The target is a putative ATP-dependent zinc protease domain-containing protein from Oceanococcus atlanticus.

Target sequence: MTAGFFTLVLLLTSSASWADDAVETNRTVAGWVERIKLAPWGDTVKAKLDTGAKTSSINALNIERFERDGDDWVRFTLSYETAKDVRKEHTLERPVVRNILIKEHDRENDRRAVVELSFCFAGQIHSTQFSLVDRSKFIYPVLLGRRFLKSATLIDPSATFITEASCKTSDIKDAGQ

Starting minibinder: QEETESDRGIRQFLRELYNAYKKNGPKALKGFEIEISLEDFEEILKNVRGVSQEEKEELKEIYLLVQRQ

In silico complex, binder last:
């Protein structure tokens, strides 16, 4: 009669351990399209939260690879319309942190340079890797992929624009350095 | 025999990947990502020009190493 009592107690302790792990996941909820602010300029752009992509991407033109001090670099022009329908362009030089071979839906396989860029999403400054690609024909200049999404957000597929890119202007400016 | 810009980009990617691995070993693979399936990668290898059969065999193994990092 004493053996059955000990078995029940052990099962209860195992369940408590799993509940504690689940509670530690505190990700904000976002729609499948949100507004973000690009560092350092603070320009507001639309970003698709794209669970079909591993690596994030951003619209870039005039993509030119070069070498600086033995390291791979890329020069590129970010091009987008802001929430106020103002076209903005910013030419940058960044180290290439990766080269990606990738297949997007309805496109051929593509070789892309990857750079690190910063932005405000849902009141927090983030930095993640973006592949550079000419997306001029798409509505969304930014796609946020699973490498970023997995730690940042849960997606409500029925919603759009339920977050606010409410970071301080000074923090956005400092993140773009 | 017409080669697209996509085909040239793929060959350049494979050349850079192979050469980096042969020169610097597994550490070099941190600079590369392959976001396509093994099946699609093998189809690329089947059709790519300017890569020997020995290089294609090694690239399949390199693919697996890239996916594990």
């Amino acid at each position: 009669m004493t053996a059955g009592f000990f078995t029940l107690v052990l099962l209860l302790t195992s369940s408590a351990s799993w509940a504690d792990d689940a509670v530690e996941t505190n990700r904000t909820v976002a729609g499948w399209v949100e507004r973000i602010k690009l560092a350092p300029w603070g320009d507001t752009v639309k970003a698709k939260l794209d669970t079909g992509a591993k690596t994030s991407s951003i619209n870039a033109l005039n993509i030119e690879r070069f070498e600086r001090d033995g390291d791979d670099w890329v020069r590129f022009t970010l091009s987008y319309e802001t929430a106020k329908d103002v076209r903005k362009e910013h030419t940058l030089e960044r180290p290439v942190v990766r080269n990606i071979l990738i297949k997007e839906h309805d496109r051929e396989n593509d070789r892309r340079a990857v750079v690190e860029l910063s932005f405000c999403f849902a009141g927090q400054i983030h930095s993640t890797q973006f592949s550079l690609v000419d997306r001029s024909k798409f509505i969304y200049p930014v796609l946020l992929g699973r490498r970023f999404l997995k730690s940042a957000t849960l997606i409500d597929p029925s919603a759009t624009f339920i977050t606010e890119a409410s970071c301080k202007t000074s923090d956005i400016k400092d993140a773009g350095q | 025999q017409e080669e697209t810009e996509s085909d040239r980009g793929i060959r350049q990617f494979l050349r850079e990947l192979y050469n980096a691995y042969k020169k610097n070993g597994p550490k070099a693979l941190k600079g590369f990502e392959i976001e396509i399936s093994l099946e699609d990668f093998e189809e690329i290898l089947k059709n790519v020009r300017g890569v020997s059969q020995e290089e294609k065999e090694e690239l399949k193994e390199i693919y697996l190493l890239v996916q594990r990092q």

All structures and binding changes here are computed by a model, not measured.

The first design carries Q12N and I44D, and is predicted to impair binding. In the binder's first helix, N12 rests against target R111 as the glutamine did. In its third helix, D44 keeps contact with target N109 and adds a hydrogen bond to it, while binder D40 gains a salt bridge to target K103. Replacing a hydrophobic side chain with a charge may cost more than these bonds repay. The starting sequence remains the working design.

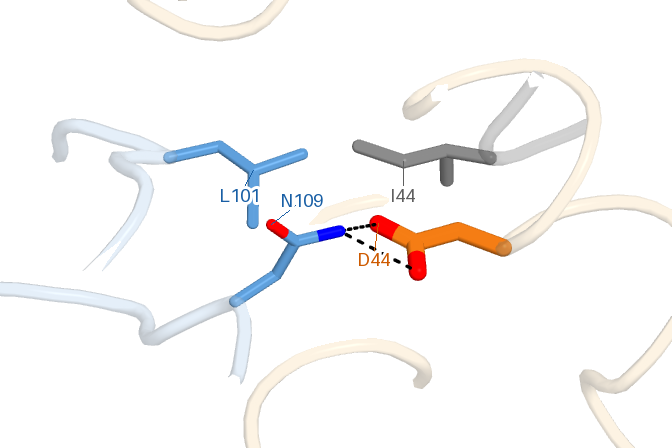
I44D beside target L101 and N109, with the old side chain gray, the new one orange and target residues blue. These views use one predicted model apiece and draw its polar contacts as dashes; the discussion ignores those that don't recur across predictions.

With I10N and E35Q, predicted binding is about unchanged. The first-helix isoleucine lay against target N109, which the asparagine only grazes. In the binder's loop, Q35 keeps the contacts with target I100, L101 and I102 but loses a hydrogen bond to T55. Polar contacts come and go elsewhere, perhaps canceling out, and neither substitution is kept.

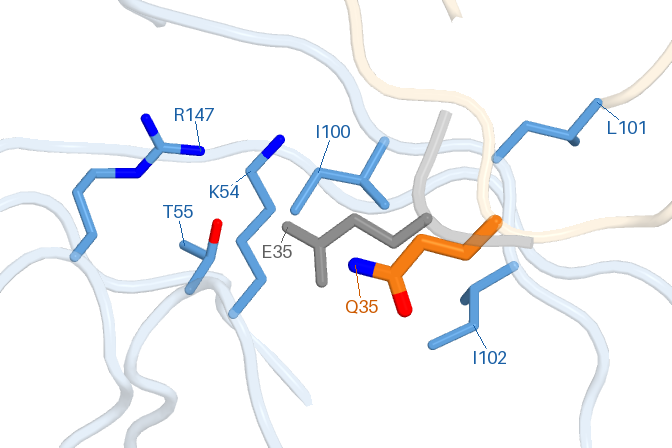
E35Q among target K54, T55, I100, L101, I102 and R147.

Next come G9Q and Q12L in the first helix, a pair predicted to improve binding. Glycine hardly reached target R111, whereas Q9 hydrogen-bonds to it, and L12 maintains contact with the same arginine. Arginine offers both a polar tip and a nonpolar stem, so glutamine and leucine may suit it together; replacing glycine may also steady the helix. This becomes the working design.

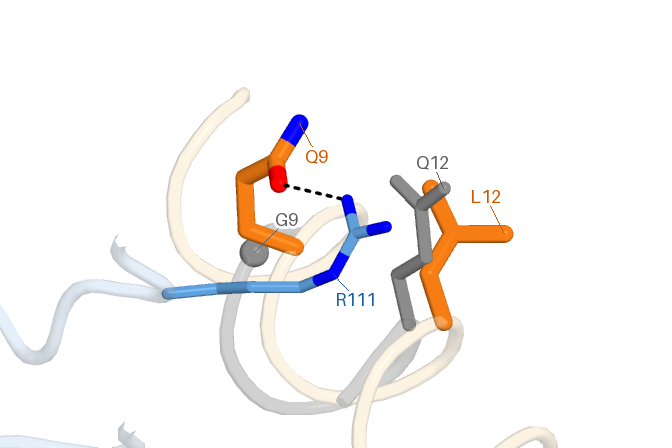
G9Q and Q12L next to target R111.

The combination of F13Q, E33M and I44L is strongly disfavored by the calculation. The model cannot place this binder reliably, so only the old contacts offer clues. From the first helix, F13 covered target N99, I100, L101 and R111, while E33, on the binder's strand, formed salt bridges with target K54 and R147. Losing the ring or the charge could explain the result; binder I44 had little contact to lose.

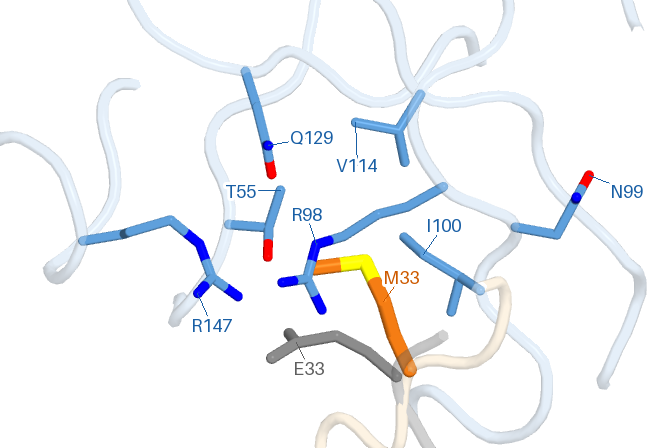
E33M with nearby target residues, including T55, R98, I100 and R147.

A design with F32P and E33S, both in the strand, is far less likely to bind, by the model, and yields no dependable structure of the complex. Binder F32 leaned on target N99, and the E33 backbone paired with target N99 and L101. Proline tends to distort strands and may upset that pairing, while serine lacks glutamate's reach and charge.

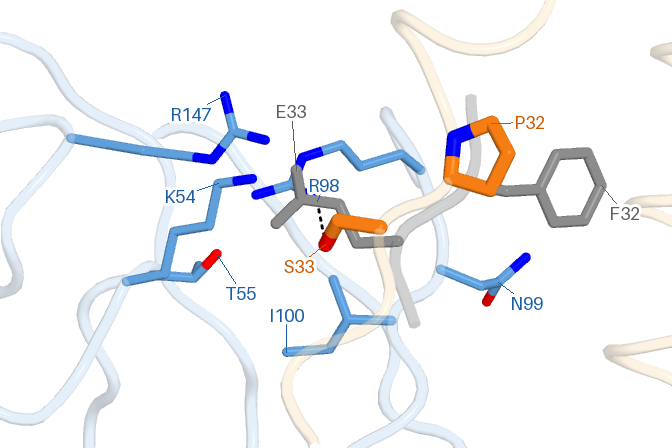
F32P and E33S near target K54, T55, R98, N99, I100 and R147.

Together, S6Q and I36F are predicted to impair binding severely. In the first helix, S6 touched target E108 and hydrogen-bonded to the N109 backbone; in the loop, I36 nestled against target L101, I102 and K103. Both replacements are larger and may not fit, although the new binding arrangement is too uncertain to show this.

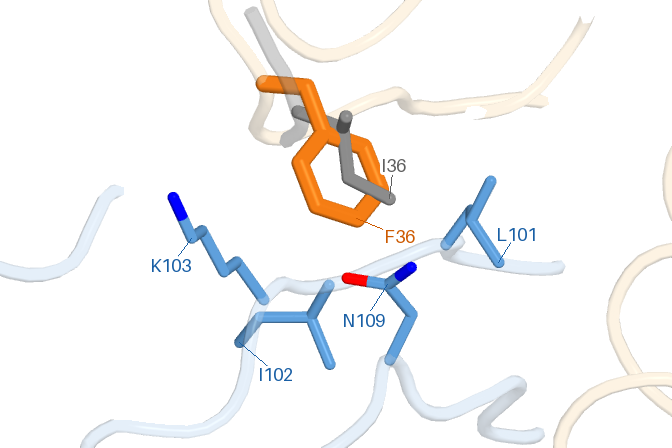
I36F beside target L101, I102, K103 and N109.

Pairing I10V with E35Q is favored by the calculation. Binder V10 stays against target N109, and Q35 retains its contacts with target I100, L101 and I102 while adding a backbone hydrogen bond to K103. E35Q brought no gain alongside I10N, which suggests that position 10 prefers a hydrophobic side chain, though the designs also differ at positions 9 and 12. Both substitutions join the working design.

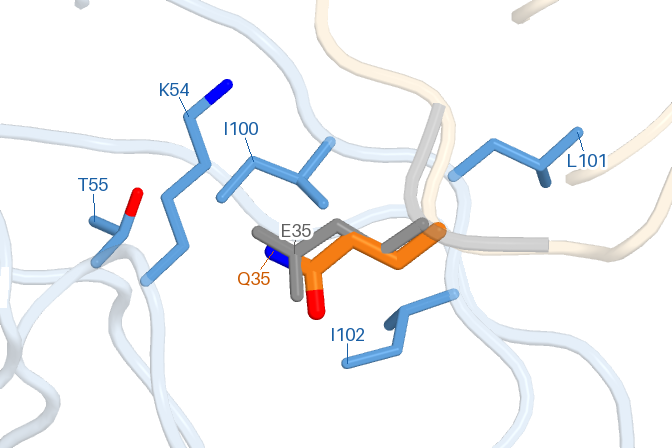
E35Q with target K54, T55, I100, L101 and I102.

Introducing L12E and E33Y makes binding much less likely, by the model. Binder E12 all but loses the contact leucine made with target R111. Y33 preserves the backbone pairing and lies against target K54, R98, I100 and R147, even hydrogen-bonding to R147, but the salt bridges to R98 and R147 are gone. Broader contact may be a poor substitute for negative charge in this basic patch.

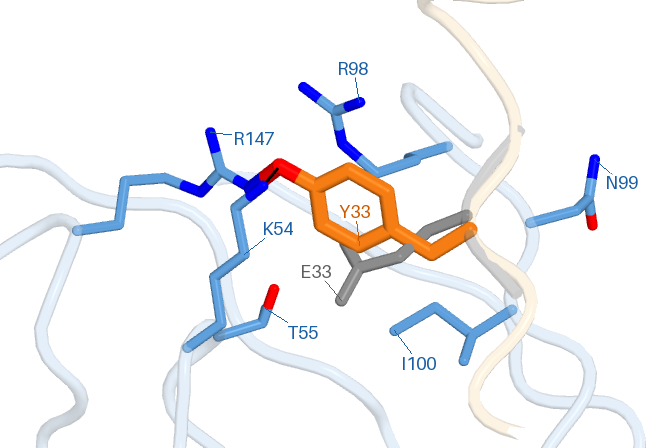
E33Y among target K54, T55, R98, N99, I100 and R147.

The next design, with E16D, G31A and L64F, is predicted to improve binding. In the first helix, D16 keeps the salt bridge to target R111 and remains near the like-charged target D72. In the second, A31 keeps the backbone bond to target N99, and F64 in the fourth has no lasting target contact. Binder D40 gains a salt bridge to target K103 as E33 loses its bridge to R147. These contacts do not clearly explain the gain, though alanine may stabilize its helix. All three substitutions enter the working design.

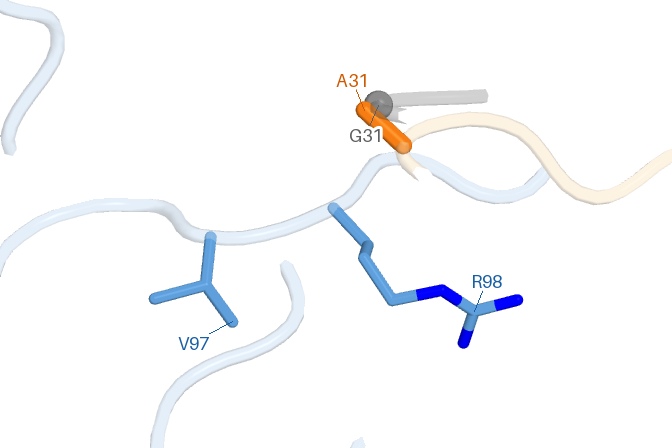
G31A near target V97 and R98.

The calculation heavily disfavors a design bearing D16N, E33K and D40W, and finds no trustworthy placement for it. The replaced acids formed salt bridges with target R111, R98 and K103, respectively. Removing them probably undoes the charge match, and lysine at binder position 33 may add repulsion.

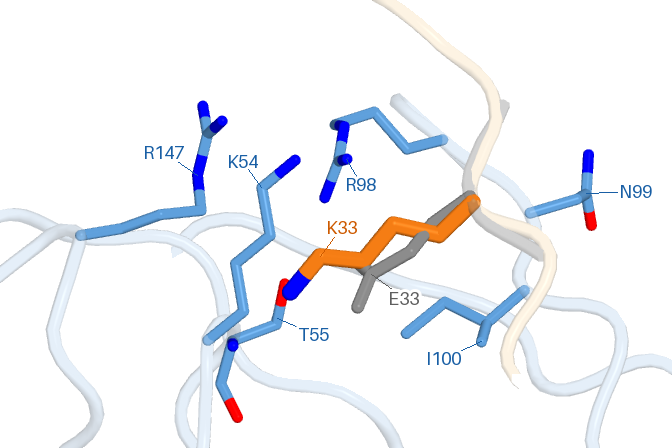
E33K, overlaid on the earlier design's pose, with target K54, T55, R98, N99, I100 and R147.

With F32Q and F41L, the design is far less likely to bind, by the model, and its position on the target is unresolved. Binder F41, in the third helix, rested on target L101, whereas F32 only brushed target R98 and N99. Either ring might also support the binder's own fold, which interface contacts would not reveal.

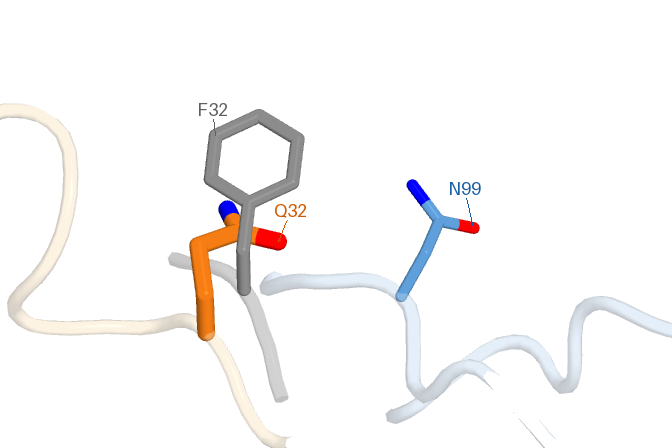
F32Q beside target N99.

Changing the strand with F32M and E33R is predicted to impair binding greatly. Like the phenylalanine, M32 makes only glancing contact. R33 keeps the backbone pairing and the hydrogen bond to target T55, but loses the bridge to R98 and brings positive charge close to target K54 and R147. Repulsion is a plausible cause, and every design lacking E33 fares badly, although none changes it alone.

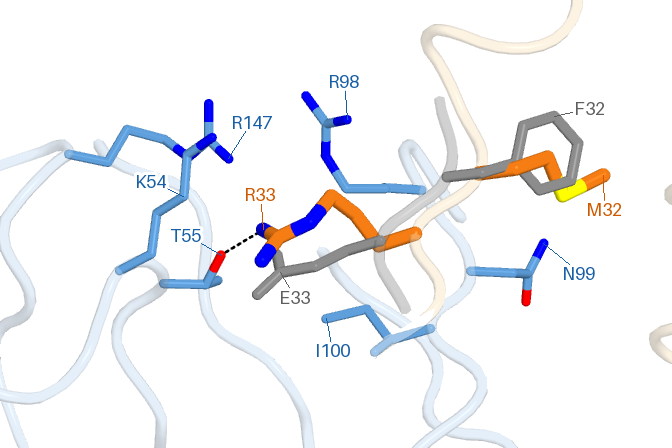
F32M and E33R with target K54, T55, R98, N99, I100 and R147.

The pair Q9D and A31V is sharply disfavored by the calculation. Binder D9 touches target R111 without glutamine's hydrogen bond and sits near the acidic target D110, which may repel it. V31 retains the backbone bond to target N99, but its branched side chain may suit this spot less well than alanine.

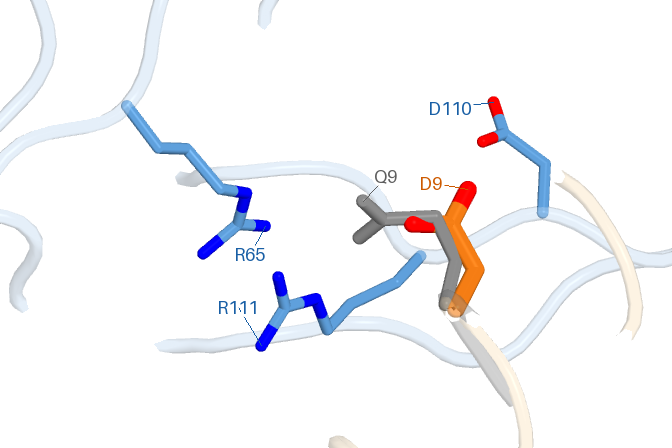
Q9D near target R65, D110 and R111.

Combining L12S with D40F leaves the design much less likely to bind, by the model. The short S12 scarcely reaches target R111, and F40 lies against target K103 without the aspartate's salt bridge. Each substitution seems to loosen the hold on a basic target residue, though their effects cannot be separated.

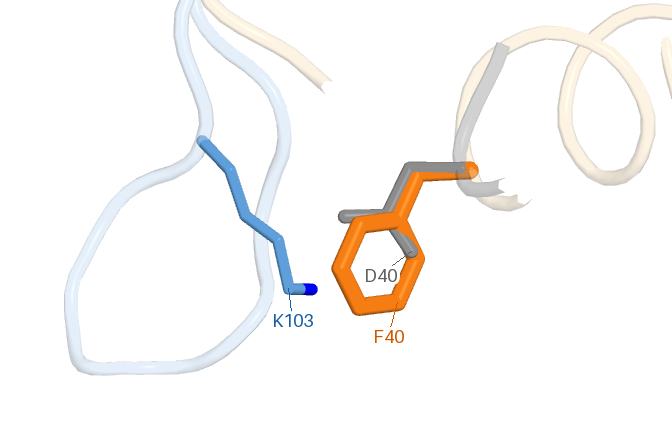
D40F next to target K103.

A design with S6Q and V10I is predicted to impair binding. Binder Q6 loses serine's hydrogen bond to the target N109 backbone and most of its contact with E108, while I10 reaches target D110 as well as N109. Both designs containing S6Q fare poorly, hinting that the small serine matters, but neither isolates it. The working design stands.

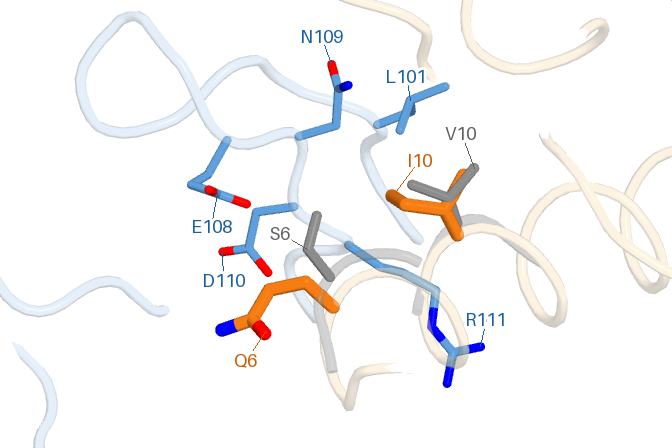
S6Q and V10I beside target L101, E108, N109, D110 and R111.

The best design overall carries G9Q, I10V, Q12L, E16D, G31A, E35Q and L64F. By the model, it is far more likely to bind than the starting sequence, and its interface is predicted with confidence.

Final minibinder: QEETESDRQVRLFLRDLYNAYKKNGPKALKAFEIQISLEDFEEILKNVRGVSQEEKEELKEIYFLVQRQ

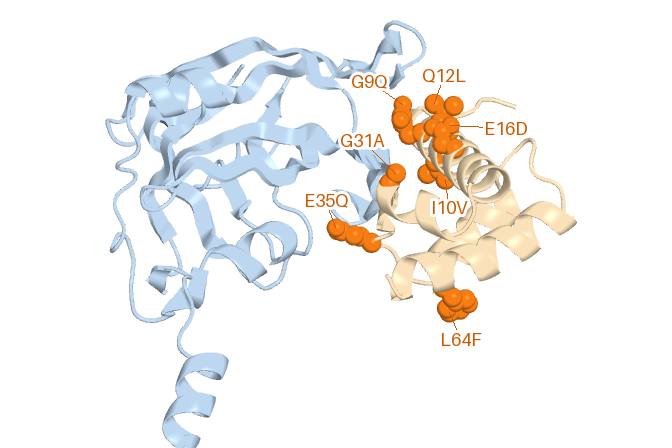
The whole final complex, with the target pale blue, the binder pale orange and side chains that differ from the start as orange spheres.

The predictions favor a binder that pairs its backbone, at positions 31, 33 and 35, with target N99 and L101. Hydrophobic side chains surround this pairing: binder F13, I36 and F41 converge on target L101, while V10 and I44 meet target N109. Acids answer the target's basic residues, with E33 facing R98, D40 facing K103 and D16 facing R111. Target R111 also appears to prefer a neutral hydrogen-bonding partner at binder position 9 and leucine at 12. Small residues at 6 and 31, phenylalanine at 32 and glutamine at 35 complete the favored pattern.

The predictions disfavor designs that remove or reverse the charge at binder position 33, replace the acid at 40 with an aromatic ring, put acids at 9, 12 or 44, enlarge 6 or 36, or give up the phenylalanines at 13, 32 and 41. Because the substitutions always come in groups, each single-position preference remains an inference.